The target was a STAS/SEC14 domain-containing protein from Hymenobacteraceae, possibly a single domain of it: MILFQNRLIVLEYRPGTDVLSVDWPSVSAYDLTEVERSLSTLVEYITNYDVKRLLIDSTKAVISPDLDMVEYQAIVTEFAYKLQKTRLQKSARIMHADLAREATSQQISEDISRKARLTVENRNFTDKAEALAWLTA

The starting binder was a nanobody (VHH): ELQLVESGGGLVQAGGSLTVSCAASGRTFGLYWIGWSRQAPGKERELVAVILHGGHEVYADTVKGRFTISRDNAKNTLYLQMNSLKPEDTAMYYCAARRSSNHGIKYWGQGTQVTVSG

Here is the predicted structure of the unmutated complex.
């Protein structure tokens, strides 16, 4: 069931497993404000629908080289921080094959873990089926 | 409206330290982040350090471990402590902020020059 759709994201909910799914948006300098707003909308749906399980598919996202990485990291960090304030229990992320980009995402996750009391269990996966099995266990 | 005024720039030898300051005034609330950007001659402006609304700090890889951002909320003043300065750090340093409102409007001041010699 599609709960929300815009140019950047599609939020799909599966009631049988209580999993909300989103493909991570591709990001360029032109899109930053709309990316930030789309991620805020995602957090609103998680809050309003009392979503417990989130799947983030990052495998197809393209992060443009014209993007200021400090500003991108700030957007992602704020999104992760907002998730900790919801009733979300588990978040699974399917990683991109580009290891340099994944090093940045891993550093953000570690920084949040050190500075905040974690309310959300987070794990990274390379395989969607493993991610779904972990979310629903 | 939000106004940002930088100070503390100057000439420093490589390996030295310098602190730049930013006085914020006007509508200082509702910021997504506040921080520092820099622009070297012939280069694009780049963010070097920001503080998010919740207090989390984000640094560019080129300055991690050498630069420290901090703020004094009572004085509405933002600081950038720059240590182990390199000639590559020579730039105009701008205090910068972005609102969390609909359009995500960005602000910056007129800048303060930092020159690292040697």
């Amino acid at each position: 069931m599609i709960l929300f759709q815009n140019r950047l994201i599609v939020l799909e909910y599966r009631p049988g497993t209580d999993v909300l799914s989103v493909d991570w948006p591709s990001v360029s300098a032109y899109d930053l404000t709309e990316v930030e707003r789309s991620l805020s909308t995602l957090v609103e749906y998680i809050t309003n629908y009392d979503v417990k399980r989130l799947l983030i598919d990052s495998t197809k996202a393209v992060i443009s080289p014209d993007l200021d990485m400090v500003e991108y990291q700030a957007i992602v960090t704020e999104f992760a921080y907002k998730l900790q304030k919801t009733r979300l229990q588990k978040s699974a992320r399917i990683m991109h094959a580009d290891l340099a980009r994944e090093a940045t995402s891993q550093q953000i996750s570690e920084d949040i873990s050190r500075k905040a009391r974690l309310t959300v269990e987070n794990r990274n996966f390379t395989d969607k089926a493993e991610a779904l099995a972990w979310l629903t266990a | 409206e939000l106004q940002l005024v930088e100070s503390g720039g100057g000439l420093v030898q490589a390996g030295g330290s310098l602190t730049v300051s930013c006085a914020a005034s006007g509508r200082t609330f509702g910021l997504y982040w506040i921080g520092w950007s820099r622009q070297a001659p012939g280069k694009e402006r780049e963010l070097v350090a920001v503080i998010l609304h919740g207090g989390h700090e984000v640094y560019a890889d080129t300055v991690k471990g050498r630069f420290t951002i901090s703020r004094d909320n009572a004085k509405n003043t933002l600081y950038l402590q720059m240590n182990s300065l390199k000639p590559e750090d020579t730039a105009m340093y701008y205090c910068a902020a972005r609102r969390s409102s609909n359009h995500g409007i960005k602000y910056w001041g007129q800048g303060t020059q930092v020159t690292v010699s040697g």

The site was mostly helical, with the target's nonpolar Val70, Ala74 and Ile75 and aromatic Tyr81 lying among acidic Glu36, Glu71 and Glu78. The nanobody's CDR2 lay along the stretch from Val70 to Tyr81, while CDR1 and CDR3 met the glutamates. Numbering is sequential along each chain and follows no antibody scheme. All structures and outcomes here were predicted by a model, and none was checked by experiment.

The first mutant, Arg98 to Val in CDR3, was predicted to weaken binding. Arg98 had made a salt bridge with target Glu71 and a hydrogen bond to target Thr33. The mutant could not be placed reliably, plausibly because a valine side chain can form neither.

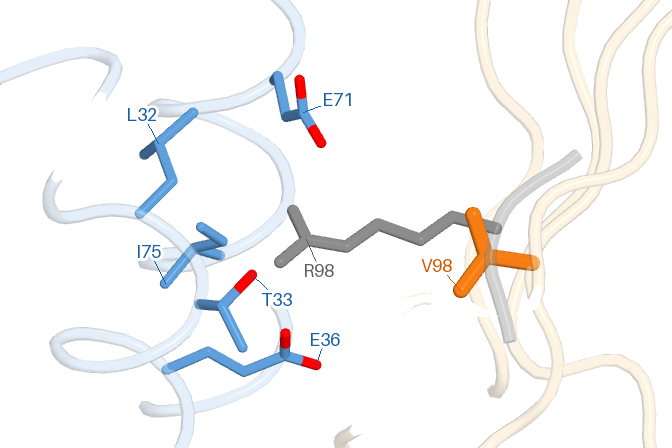
Arg98 to Val is overlaid on the earlier pose, with the old side chain gray, the new one orange and target residues, including Thr33, Glu36 and Glu71, blue. The close-ups each come from a single predicted structure, whose polar contacts are dashed; the description keeps to bonds found in a majority of the models.

Pairing His56 to Trp in CDR2 with Arg98 to Tyr was inferior by the score. His56 had rested against target Tyr81, and the mutant had no dependable pose. Losing the arginine's charge or adding a bulky indole could each have been responsible.

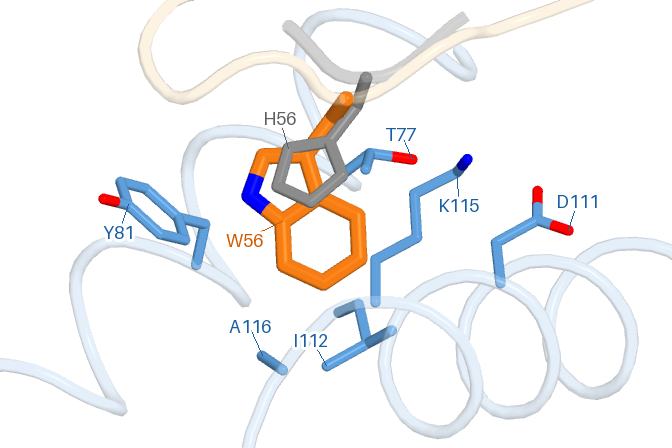
His56 to Trp is shown with target Thr77, Tyr81, Ile112 and Lys115.

His56 to Phe alone was predicted to strengthen binding greatly, and this mutant became the running best. Where histidine had packed only against target Tyr81, phenylalanine also reached Thr77, Asp111, Ile112 and Lys115. A nonpolar ring probably suited this patch, which offered an aromatic face, an isoleucine and the aliphatic stem of a lysine.

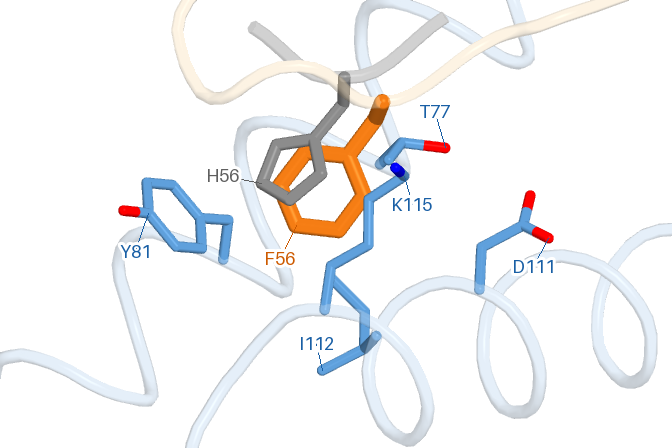
His56 to Phe is shown among target Thr77, Tyr81, Asp111, Ile112 and Lys115.

Two CDR2 mutations, Val50 to Tyr and Phe56 to Pro, gave a mutant far inferior by the score. Val50 had contacted target Val70, but no credible complex emerged for the mutant. Proline removed the aromatic ring and may also have distorted the loop.

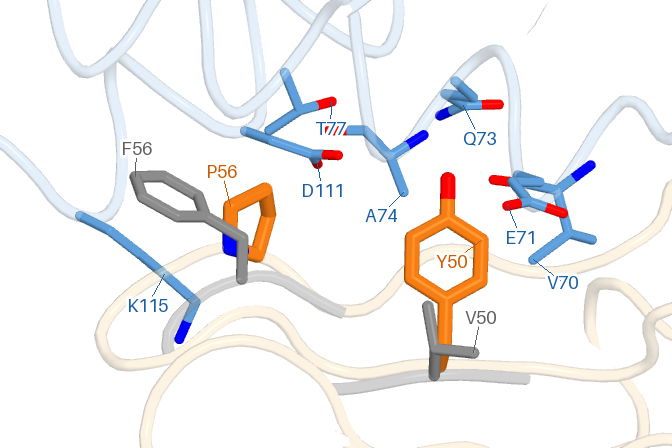
Phe56 to Pro and Val50 to Tyr are overlaid on the earlier pose near target Val70, Ala74, Thr77 and Lys115.

Val50 to Tyr by itself was predicted to weaken binding. The tyrosine lost valine's contact with target Val70 and found no lasting partner, although binder Trp33 and His53 gained contacts with target Glu78. The larger ring may have shifted the interface unfavorably.

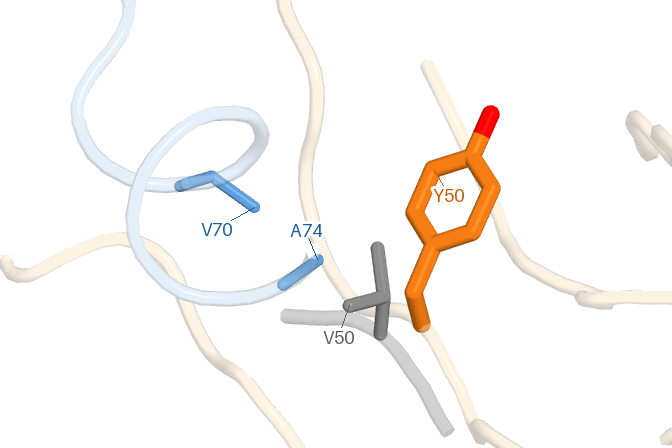
Val50 to Tyr is shown beside target Val70 and Ala74.

Changing Arg98 to His was inferior by the score. In the running best, the arginine formed salt bridges with both Glu36 and Glu71 of the target, whereas histidine only grazed Glu36. Together with the valine and tyrosine mutants, this suggested a need for a long, positively charged side chain.

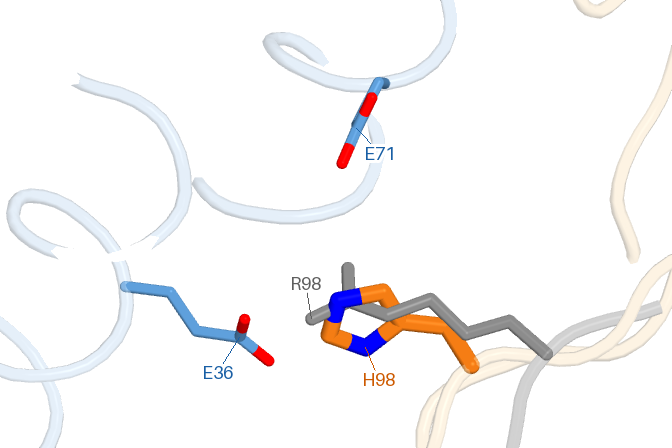
Arg98 to His is shown with target Glu36 and Glu71.

Phe56 to Glu, with Lys106 to Val in CDR3, was predicted to weaken binding sharply. The binder's placement became uncertain. Lys106 had formed a salt bridge with target Glu71, and a glutamate at 56 would bring negative charge near target Asp111, so both mutations were plausible liabilities on this acidic surface.

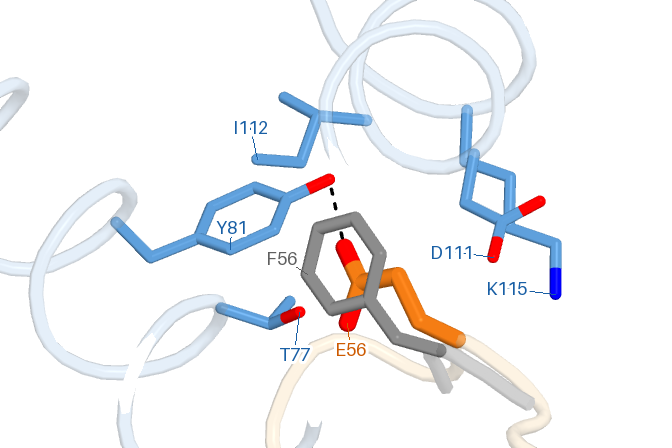
Phe56 to Glu is shown with target Tyr81, Asp111, Ile112 and Lys115.

The mutant combining Val50 to Tyr and Phe56 to Asp was far inferior by the score. It yielded no trustworthy pose. Because Tyr50 alone had cost less, the further loss probably came from replacing the ring at 56 with a short acid.

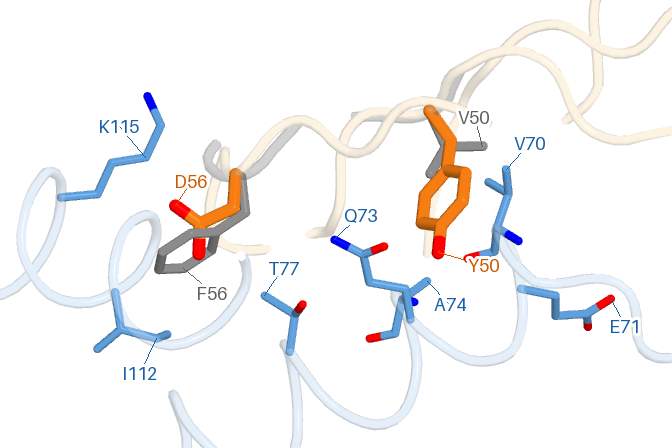
Phe56 to Asp and Val50 to Tyr are overlaid on the earlier pose near target Val70, Ala74, Thr77 and Ile112.

Phe29 to Ile in CDR1 and Ser101 to Gly in CDR3 were together predicted to strengthen binding, and both were carried forward. Position 29 had no persistent target contact before or after. Ser101 had only brushed target Glu36, while Gly101 hydrogen-bonded to it through the backbone, perhaps helped by glycine's flexibility. Binder Trp33 gained packing against target Glu78, while binder Leu47 and Val50 lost theirs against target Asp68 and Val70, respectively. Neither mutation was tested alone, so the credit could not be divided.

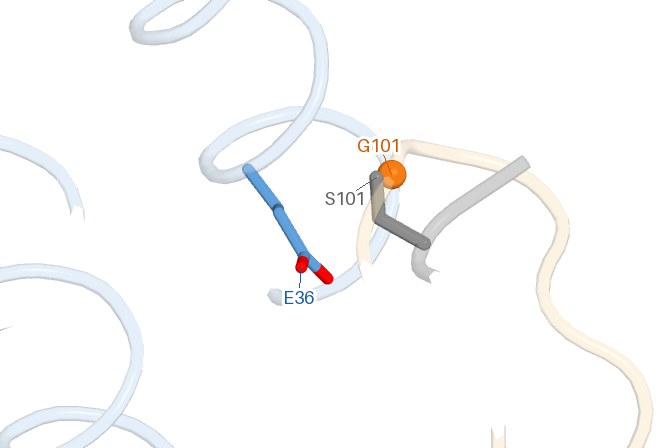
Ser101 to Gly is shown next to target Glu36.

Phe56 to Asp, this time with Arg99 to Tyr in CDR3, was predicted to weaken binding greatly. No reliable complex was obtained. Arg99 had held no stable contact with the target, which made the loss of Phe56's packing the likelier cause.

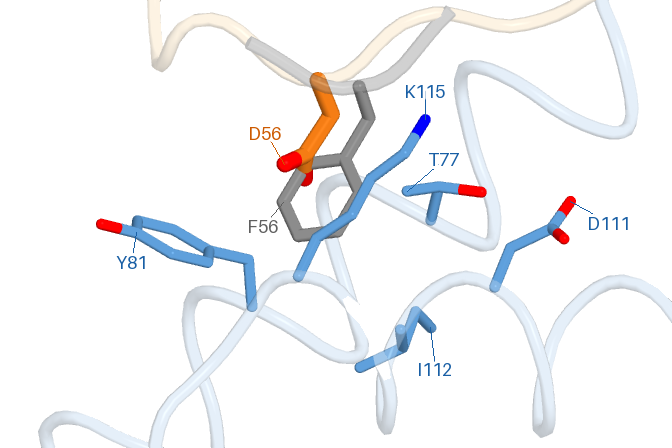
Phe56 to Asp is shown with target Thr77, Tyr81, Asp111 and Ile112.

Gly54 to Ser with Phe56 to Tyr, both in CDR2, was inferior by the score. Serine packed against target Tyr81, which glycine had scarcely reached, and tyrosine kept phenylalanine's partners. However, binder Trp33 and Ser100 lost their hydrogen bonds to target Glu78, which may have contributed.

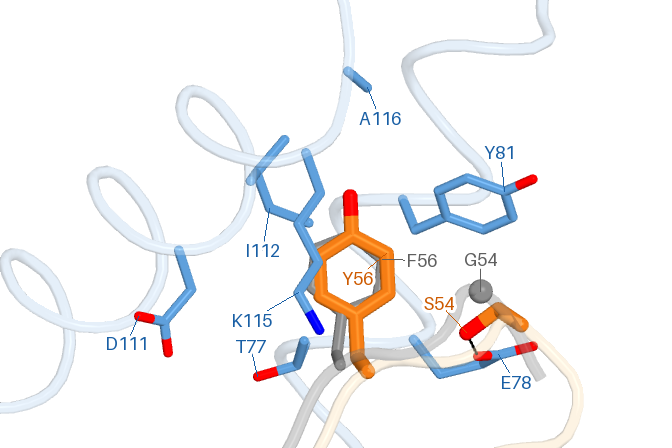
Phe56 to Tyr and Gly54 to Ser are shown with target Thr77, Glu78, Tyr81 and Ile112.

Leu52 to Pro in CDR2, combined with Gly101 to Ile, was far inferior by the score. Leu52 had lain against target Ala74 and Thr77, Gly101 had bonded to target Glu36, and the mutant's pose was unresolved. Both replacements restrict the backbone, so either could have bent a loop away from its partners.

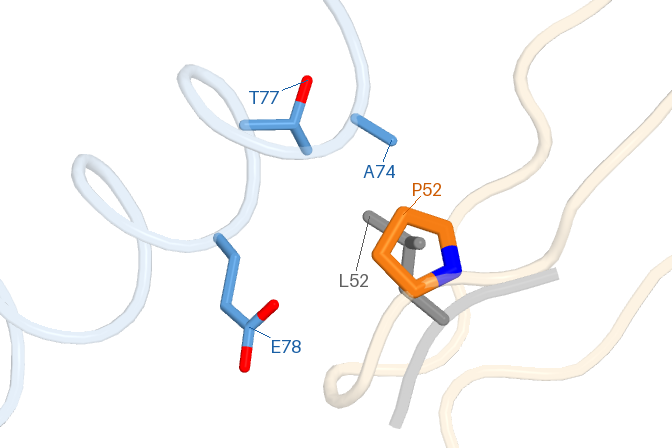
Leu52 to Pro is shown with target Ala74, Thr77 and Glu78.

On its own, Phe56 to Tyr was predicted to weaken binding. The ring met the same target residues, so the contacts did not explain the loss. One possibility was that the added hydroxyl was partly buried without a good hydrogen-bond partner.

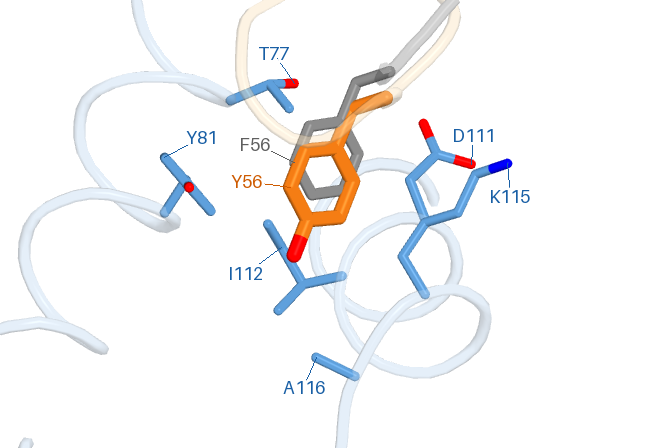
Phe56 to Tyr is shown among target Thr77, Tyr81, Asp111, Ile112 and Lys115.

A mutant carrying His53 to Arg in CDR2 and His103 to Leu in CDR3 was inferior by the score. Leucine turned a glancing contact with target Thr33 and Arg37 into packing, while arginine lost histidine's faint touch on target Glu78. The extra positive charge thus found no acidic partner, though these small changes did not clearly account for the result.

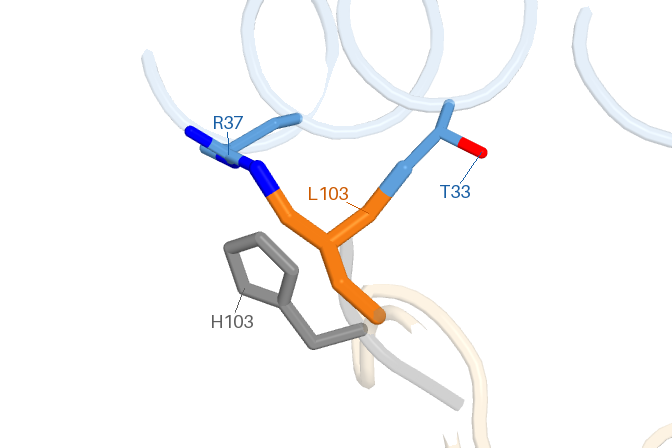
His103 to Leu is shown with target Thr33 and Arg37.

Gly54 to Thr with Asn102 to Tyr in CDR3 was superior by the score and became the running best. Threonine packed against target Tyr81, whereas Tyr102 gave up asparagine's contact with target Arg37, and binder Leu52 lost target Thr77. The added packing was a plausible benefit, but Ser54 had made the same contact in an inferior mutant, and neither new mutation was isolated.

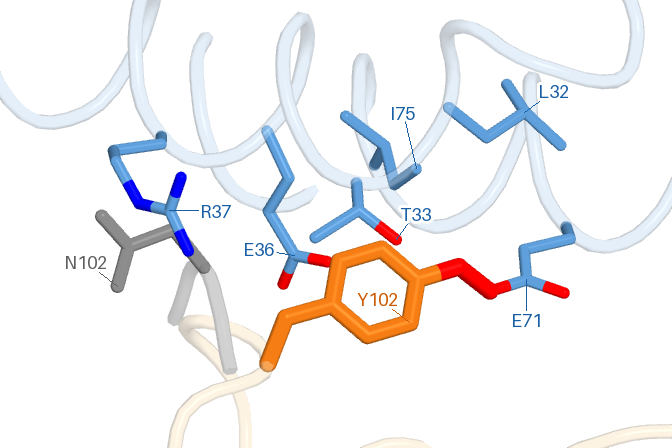
Asn102 to Tyr is shown with target Thr33, Glu36, Arg37 and Glu71.

Leu52 to Phe was predicted to weaken binding severely. Leucine had sat against target Ala74, and the mutant could not be positioned with confidence. The space against the helix was probably too tight for a rigid aromatic ring.

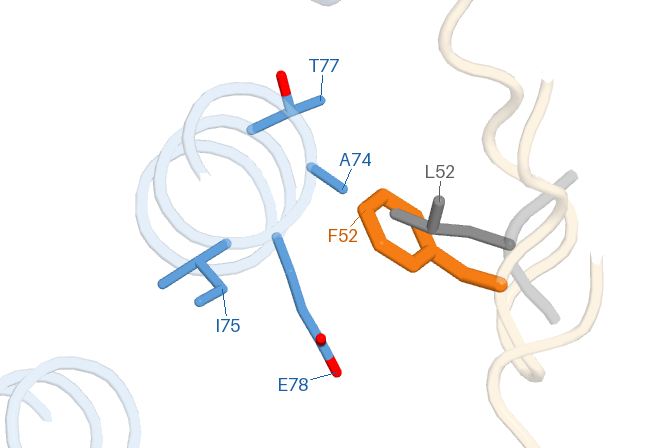
Leu52 to Phe is shown with target Ala74, Ile75, Thr77 and Glu78.

Val50 to Ala plus Gly55 to Phe, both in CDR2, was far inferior by the score. Val50 had lightly touched target Val70 and Ala74, and Gly55 had skimmed target Lys115. Such marginal contacts did little to explain why no firm pose remained, though the loop may have needed glycine to turn and present Phe56.

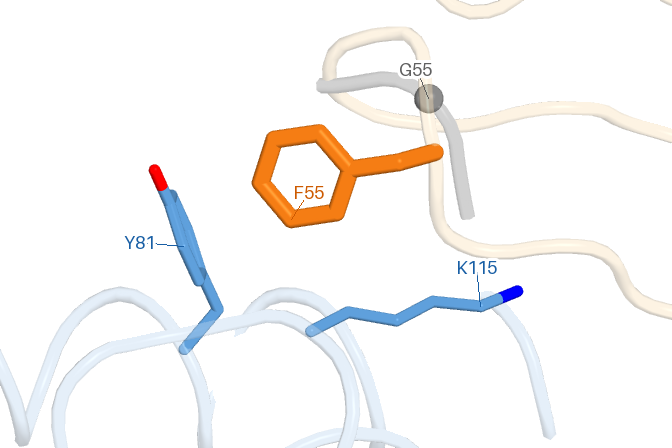
Gly55 to Phe is shown with target Tyr81 and Lys115.

The best design overall carried Phe29 to Ile, Gly54 to Thr, His56 to Phe, Ser101 to Gly and Asn102 to Tyr. It had a confidently modelled interface and was far superior to the start by the score: ELQLVESGGGLVQAGGSLTVSCAASGRTIGLYWIGWSRQAPGKERELVAVILHTGFEVYADTVKGRFTISRDNAKNTLYLQMNSLKPEDTAMYYCAARRSGYHGIKYWGQGTQVTVSG

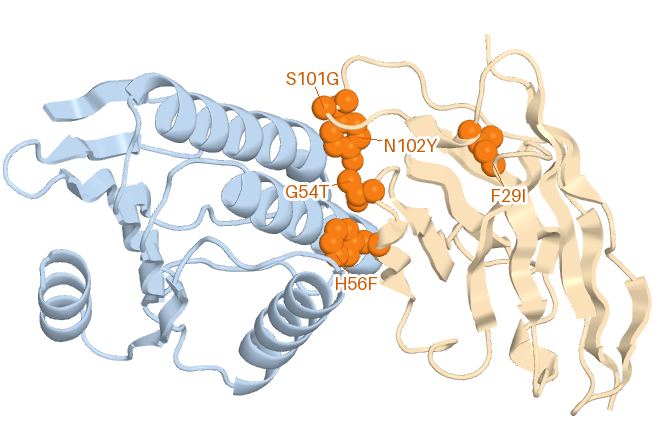
The final complex is shown with the target pale blue, the binder pale orange and the side chains that differ from the start as orange spheres.

The predictions favored a binder with nonpolar packing along the helices and polar partners for the target's glutamates. The clearest preference was Phe56, set against target Thr77, Tyr81, Asp111, Ile112 and Lys115, with Thr54 also on Tyr81. The binder's aliphatic Leu47, Leu52 and Val58 covered the surface around target Val70 and Ala74, and its Trp33 lay on Ala74, Ile75 and Glu78. On the polar side, binder Arg98 bridged target Glu36 and Glu71, the Gly101 backbone bonded to Glu36, and Trp33 and Ser100 bonded to Glu78. Single mutations argued against tyrosine at 50 or 56, phenylalanine at 52, and valine or histidine at 98. Paired mutations suggested, less directly, avoiding acids at 56, proline at 52 or 56, and bulky replacements for the glycines at 55 and 101.